# Reviewing a minibinder for a clostridial acyl carrier protein

A serine at the start of a helix is the landmark of this site on an acyl carrier protein from Clostridia. In this protein family, that serine holds the phosphopantetheine arm that carries growing acyl chains.

Target sequence: MVLEKVKHILAEQFDVEEDNITAEMSIADDLGADSLDVVDLLMSIEDEFEIEVPDGEVDNIKTVGDLVNYIEEHM

Starting design, a 74-residue minibinder: PPSRRERRVDRLADLAVHAVKRRNGGRLPSDLRRLSDDEVREYFLDQLEVDERDWDELSDADKRRFLDAVRRYQ

Structure prediction before any mutation:
Amino acid sequence: MVLEKVKHILAEQFDVEEDNITAEMSIADDLGADSLDVVDLLMSIEDEFEIEVPDGEVDNIKTVGDLVNYIEEHM
Amino acid sequence: PPSRRERRVDRLADLAVHAVKRRNGGRLPSDLRRLSDDEVREYFLDQLEVDERDWDELSDADKRRFLDAVRRYQ
Repeated sequence: MVLEKVKHILAEQFDVEEDNITAEMSIADDLGADSLDVVDLLMSIEDEFEIEVPDGEVDNIKTVGDLVNYIEEHM
Repeated sequence: PPSRRERRVDRLADLAVHAVKRRNGGRLPSDLRRLSDDEVREYFLDQLEVDERDWDELSDADKRRFLDAVRRYQ
């Protein structure tokens, strides 16, 4: 399941409980991601799902749900 | 081919350039090569929400790669 894998990656990167992560959470505001965190996250996602996330798409990925939707559309 | 660590730095440089361009009407300084390394760092990283501690965790080679990468946008 894409959502479950994404929640696992986020939990590991941000040191939060996997069960506390929801699709509605903002990556920047709720998880506190800065630019290095976003780089690390995108690279982890690209490696896990064997996809690419172009820099132009990064502006459109604001929530956990946005990220999951992107992955499902491009895997 | 670039390593994962190198791709991380290249990606950060790309994001930094995009952030600066968005804030300055699509423009970068006309000649980044004339700026000192500290001036380039300050200009680009202060436009990102990157903590100084996160920058200090990068190796000297990674910092050099970042500076070289942003200068290539000239």

The serine is target S35. Beyond it, the target's hydrophobic L36, V39, L42 and M43 lie among the acidic D34, D37, D40, E46 and D47, with D55 and D59 further along the chain. The starting binder lays its arginine-rich helix 1 across this surface, while binder L48 and D54 meet the end near the serine.

All structures and binding effects here come from computation, not experiment. Each design is made from the running best and compared with it.

## R8L+H18R

R8L+H18R is predicted to be binding-neutral. Both changes sit in binder helix 1. Leucine at position 8 gives up the arginine's salt bridge to target D40 and shifts its packing from target V39 to L36, while binder R4 switches its own salt bridge from target D47 to D40. Arginine at 18 touches target D55, as the histidine does, and adds G56.

These exchanges may simply balance. The starting design remains the running best.

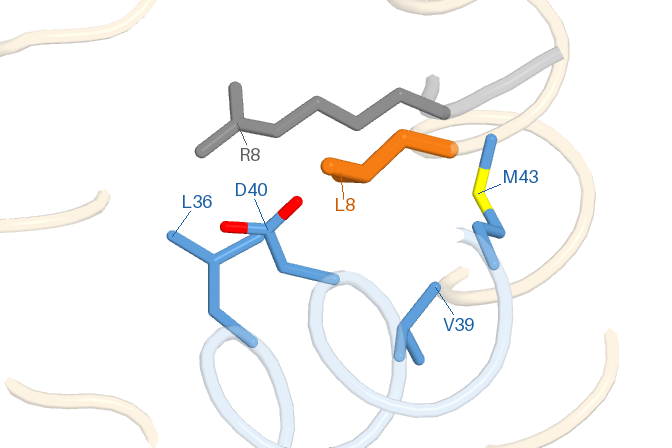
R8L beside target L36, V39, D40 and M43, with the old side chain gray, the new one orange and target residues blue. Here and below, any dashes link polar atoms that lie close in one sampled model; a bond that most other predictions lack is treated as absent in the text.

## R8L+D54K

Here's the takeaway for R8L+D54K: predicted binding improves. Binder L8 and R4 rearrange as before. In helix 3, lysine replaces an aspartate lying close to the like-charged target D34 and forms salt bridges with target D34 and D37. The backbone of binder D51 also gains a hydrogen bond to target D34.

Turning repulsion into attraction is the likeliest explanation, although neither change is tested alone. This design becomes the running best.

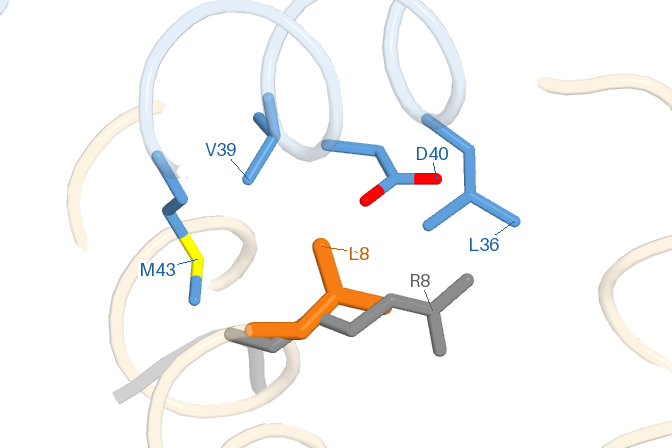
R8L with target L36, V39, D40 and M43.

## R4V+H18K

R4V+H18K makes predicted binding much weaker. In the running best, binder R4 near the start of helix 1 engages both the carboxylate and the backbone of target D40, hydrogen-bonds to S44 and rests on M43. Binder H18 lies against target D55.

The variant cannot be placed reliably on the target, so its contacts are unknown. Valine can supply none of the arginine's polar interactions, which is a plausible cause, though H18K may contribute. Neither change is kept.

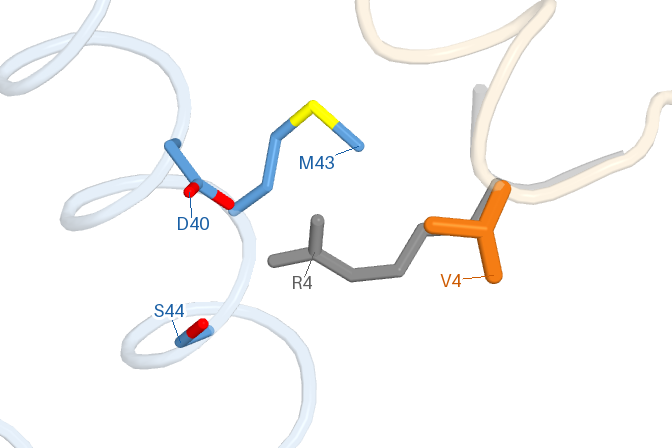
R4V laid onto the earlier design's pose, with target D40, M43 and S44.

## R11Q+L15K

R11Q+L15K is a large loss for computed binding. Binder R11, midway along helix 1, normally forms salt bridges with target E46 and D55, hydrogen-bonds to the V53 backbone and touches V39. Binder L15 sits against target V58.

No dependable bound arrangement emerges for the variant. Glutamine removes a charge suited to those acids, and lysine puts a charge at a hydrophobic contact, so either could be responsible. The running best stands.

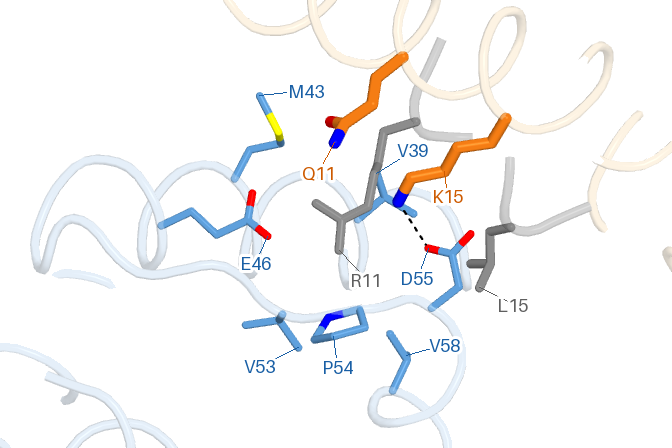
R11Q+L15K with target V39, M43, E46, V53, P54, D55 and V58.

## R4H+L48T

The takeaway for R4H+L48T is that modelled binding deteriorates. Histidine at binder position 4 still touches target M43 but loses the polar links to D40 and S44. In helix 2, threonine at 48 keeps the backbone hydrogen bond to target S35 but loses the leucine's packing there.

Both replacements seem too short to do the original jobs, and a new contact between binder L15 and target V39 does not make up the difference. The pair is dropped.

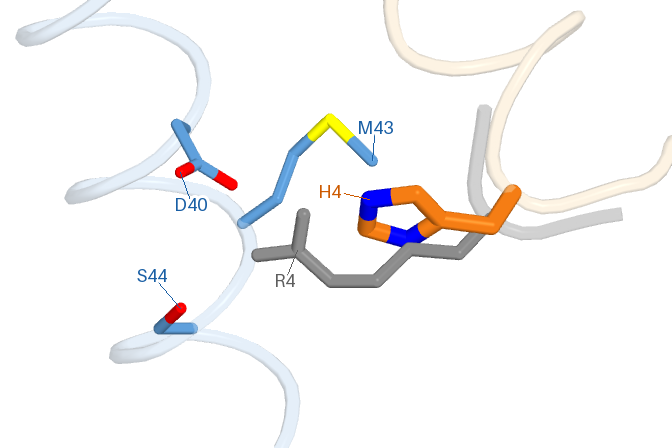
R4H with target D40, M43 and S44.

## L15Y+D51F

L15Y+D51F makes binding far weaker in the prediction. The changes put aromatic rings at binder position 15, which faces target V58, and at loop position 51, whose backbone bonds to target D34.

The variant's placement is too uncertain to show new contacts. Tyrosine may fit poorly at the interface, or phenylalanine may disturb the loop, and this design cannot separate the two. Neither carries forward.

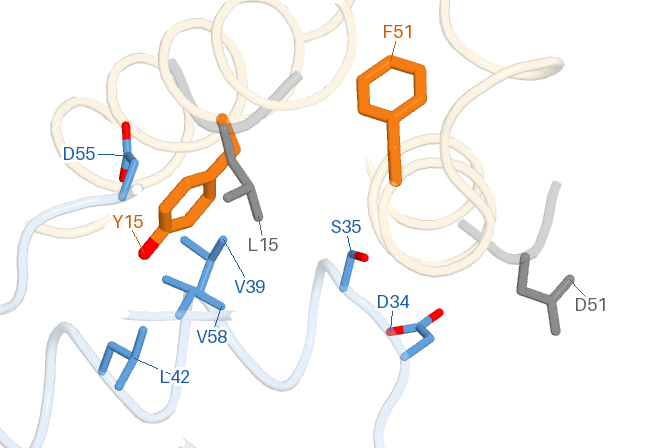
L15Y+D51F laid onto the earlier design's pose, with target D34, S35, V39, L42, D55 and V58.

## V50M

V50M is computed to be binding-neutral. The valine in this binder loop only grazes target D34, S35 and L36, whereas the longer, flexible methionine settles against L36. That hydrophobic contact is apparently too little to matter by itself, and the running best is unchanged.

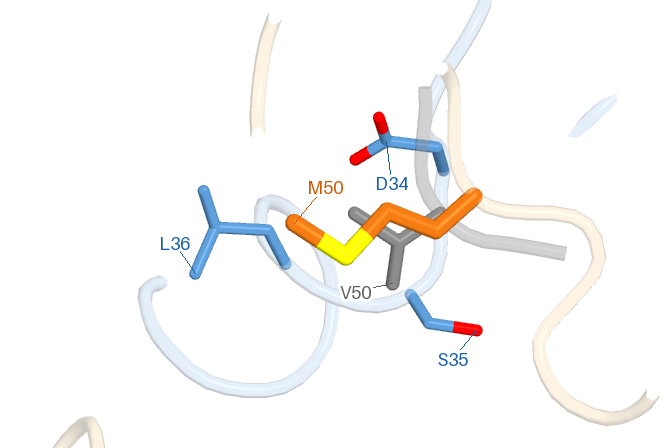
V50M with target D34, S35 and L36.

## D14L+L15F

Here's the takeaway for D14L+L15F: predicted binding holds steady. Leucine at binder position 14 removes a negative charge near target D55. Phenylalanine at 15 extends the packing from target V58 to V39 and D55, and binder H18 gains a hydrogen bond to D55.

Elsewhere, binder L48 loses its packing against target S35 and binder D51 its bond to target D34, which may cancel the gains. The pair is not kept, but it shows that position 15 can accommodate a ring in this setting.

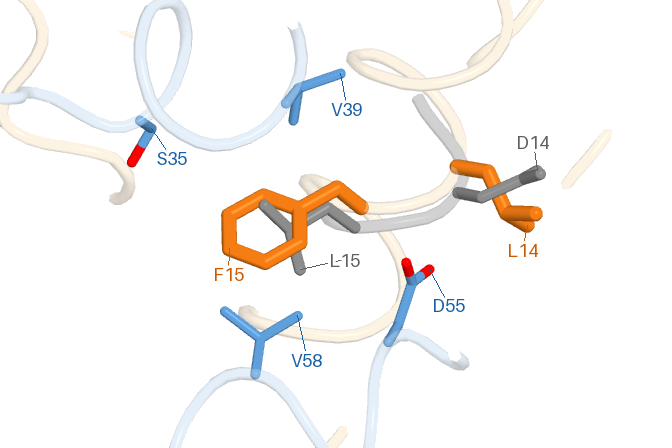
D14L+L15F with target S35, V39, D55 and V58.

## L8V+D51N

L8V+D51N makes expected binding weaker. Binder L8 spans target L36, D40 and M43, while the shorter valine reaches only V39 and M43. Asparagine at binder position 51 loses the backbone hydrogen bond to target D34, and binder K54 slips off target L36.

The grip around target D34 and L36 seems to loosen, through either change or both. The running best stays.

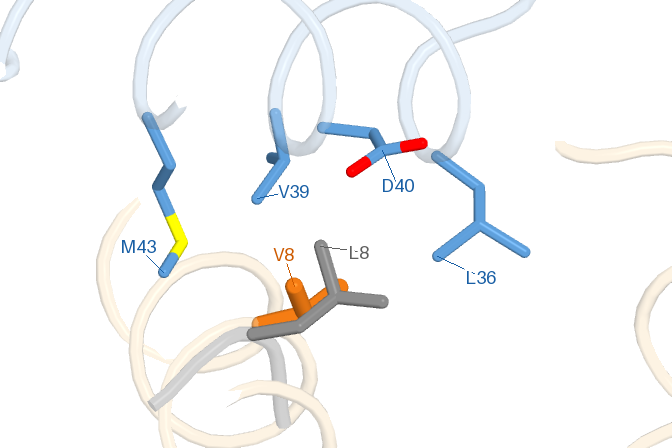
L8V with target L36, V39, D40 and M43.

## R4I+E49N

R4I+E49N is a large predicted loss for binding, and it yields no trustworthy complex to inspect. Isoleucine cannot reproduce binder R4's polar bonds to target D40 and S44, whereas binder loop residue E49 only brushes target D34 to begin with. That points toward position 4 without excluding an effect on the loop. Both changes are discarded.

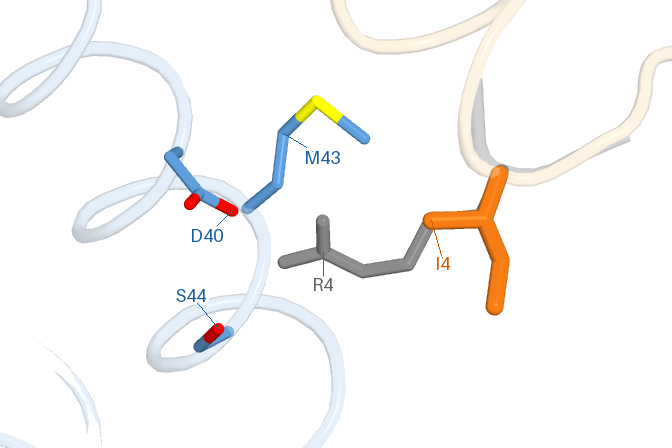
R4I laid onto the earlier design's pose, with target D40, M43 and S44.

## V50M+A69R

For V50M+A69R, the takeaway is that computed binding improves. Binder M50 again rests on target L36, and hydrogen bonding to target S35 passes from the backbone of binder L48 to that of E49. Position 69, in binder helix 4, makes no lasting target contact as alanine or arginine.

Since V50M alone is neutral, A69R makes the difference, by itself or together with the methionine. Extra positive charge may favor an acidic target from a distance, but no direct contact explains it. This design becomes the running best.

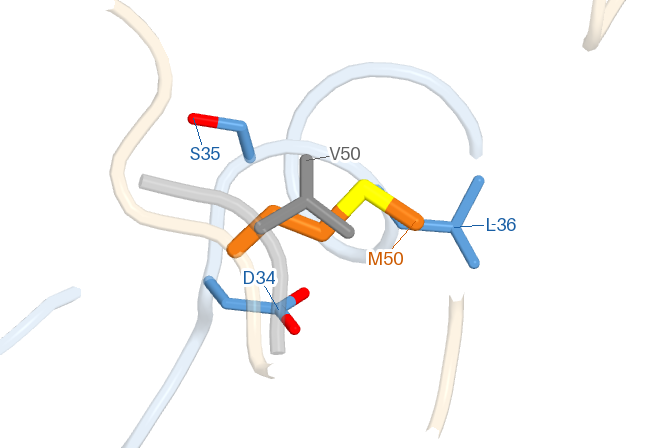
V50M beside target D34, S35 and L36.

## D51Y+K54E

D51Y+K54E makes modelled binding weaker. Glutamate at binder position 54 gains a hydrogen bond to the target S35 backbone, but forfeits the salt bridges to D34 and D37 and puts a like charge beside D34. Tyrosine at 51 loses the backbone bond to target D34, and binder L12, L48 and E49 shed contacts around target S35 and L36.

The result fits a preference for positive charge at 54, though D51Y may share the blame. Neither is kept.

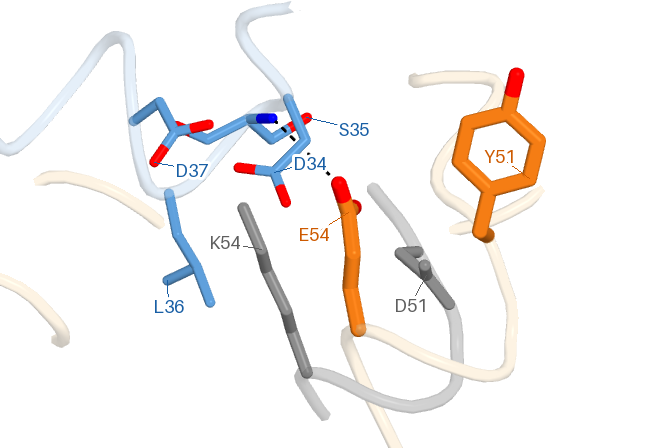
D51Y+K54E with target D34, S35, L36 and D37.

## P1S+A19L

P1S+A19L is a gain for predicted binding. The binder's first residue has no stable contact with the target in either form. Leucine at 19 in helix 1 just reaches target D59, and binder R22 now lies against that aspartate as well as pairing with its charge. Hydrogen bonding to target S35 returns from binder E49 to L48.

The leucine may help position R22, but these small shifts do not establish which change helps. Both join the running best.

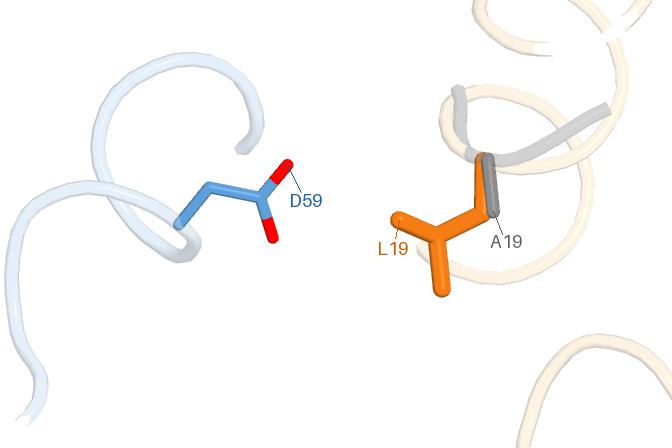
A19L with target D59.

## R11N+R22N

Here's the takeaway for R11N+R22N: predicted binding deteriorates sharply. Asparagine at binder position 11 only skims target V39 and M43, losing the salt bridges to E46 and D55 and the bond to the V53 backbone. At binder position 22, it loses the salt bridge and packing with target D59.

Short, neutral side chains appear unable to tie helix 1 to these acids, though each position's share is unknown. The running best keeps both arginines.

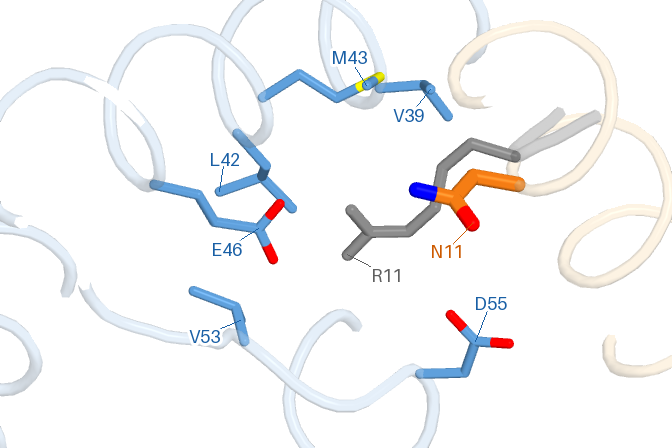
R11N with target V39, L42, M43, E46, V53 and D55.

## D62E

D62E makes computed binding no different. The change lengthens a side chain in binder helix 4 while preserving its charge, and neither version holds a contact with the target, so little effect is to be expected. It is not carried forward.

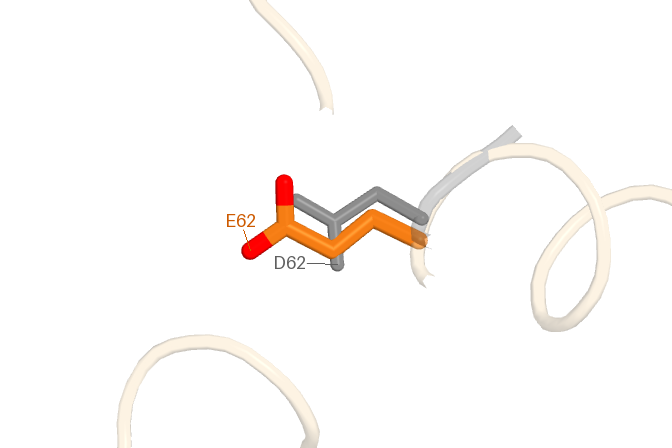
D62E, with no target residue close enough to be drawn.

## R4Q+D14E

R4Q+D14E is a large loss for modelled binding. Glutamine at binder position 4 loses the bonds to target D40 and S44 and makes only glancing contact with M43 and D47. Glutamate at 14 leaves a like charge near target D55, and a new salt bridge from binder R7 to target D47 fails to compensate.

The contacts suggest that even a polar replacement lacks the reach and charge needed at position 4. The pair is dropped.

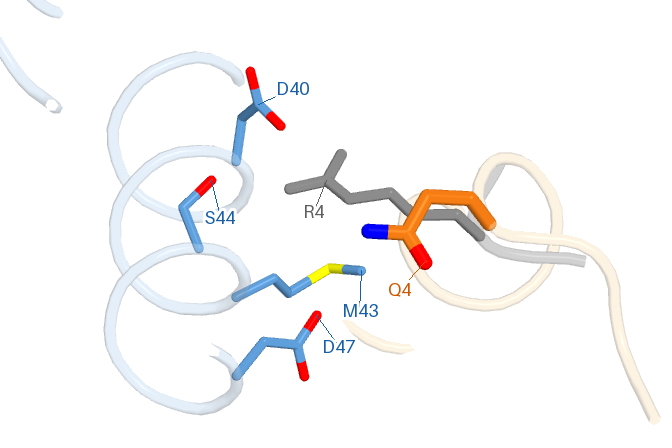
R4Q with target D40, M43, S44 and D47.

## S30I

The takeaway for S30I is that predicted binding improves. Position 30 lies in a binder loop, where neither serine nor isoleucine keeps in touch with the target, so the contacts do not explain the gain. The change joins the running best.

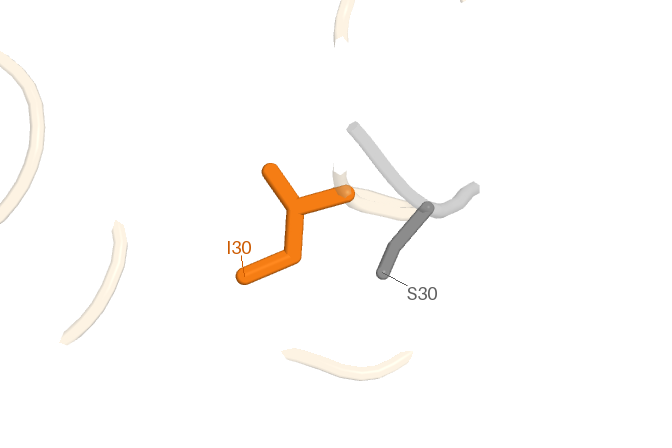
S30I, with no target residue near enough to be shown.

## What this target wants from a binder

The best design overall is P1S+R8L+A19L+S30I+V50M+D54K+A69R. It is predicted to bind far better than the start, and its interface is modelled with confidence.

Final sequence: SPSRRERLVDRLADLAVHLVKRRNGGRLPIDLRRLSDDEVREYFLDQLEMDERKWDELSDADKRRFLDRVRRYQ

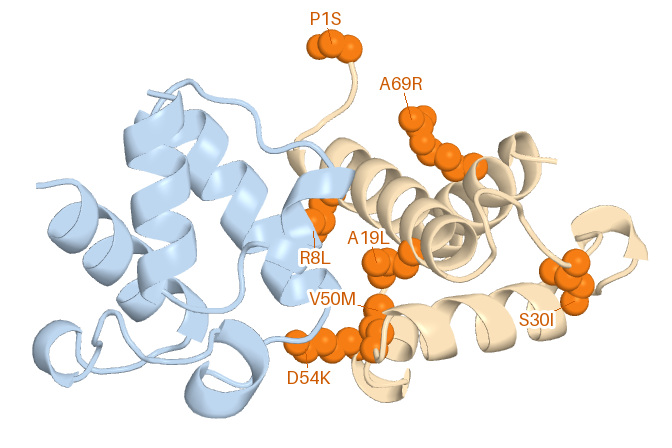
The whole final complex, with the target pale blue, the binder pale orange and side chains that differ from the start as orange spheres.

The predictions favor a hydrophobic center. Binder L8 covers target L36, V39 and M43, binder L12 and M50 meet target L36, and binder L15 meets target V58. Around them, binder R7 rests on target M43, H18 on target D55 and L48 on target S35, which also hydrogen-bonds to the binder backbone. Positions with little or no contact deserve attention too, since predicted gains also come from there.

They also favor long, positive side chains facing the surrounding acids: binder R4 at target D40, R11 at target E46, R22 at target D59, and K54 at target D34 and D37.

They argue against replacing binder R4 or R11 with shorter or neutral residues, shrinking L8, or returning an acid to position 54. Every design that replaces binder D51 also fares worse. These warnings all come from paired changes, and the best supported is to keep arginine at position 4.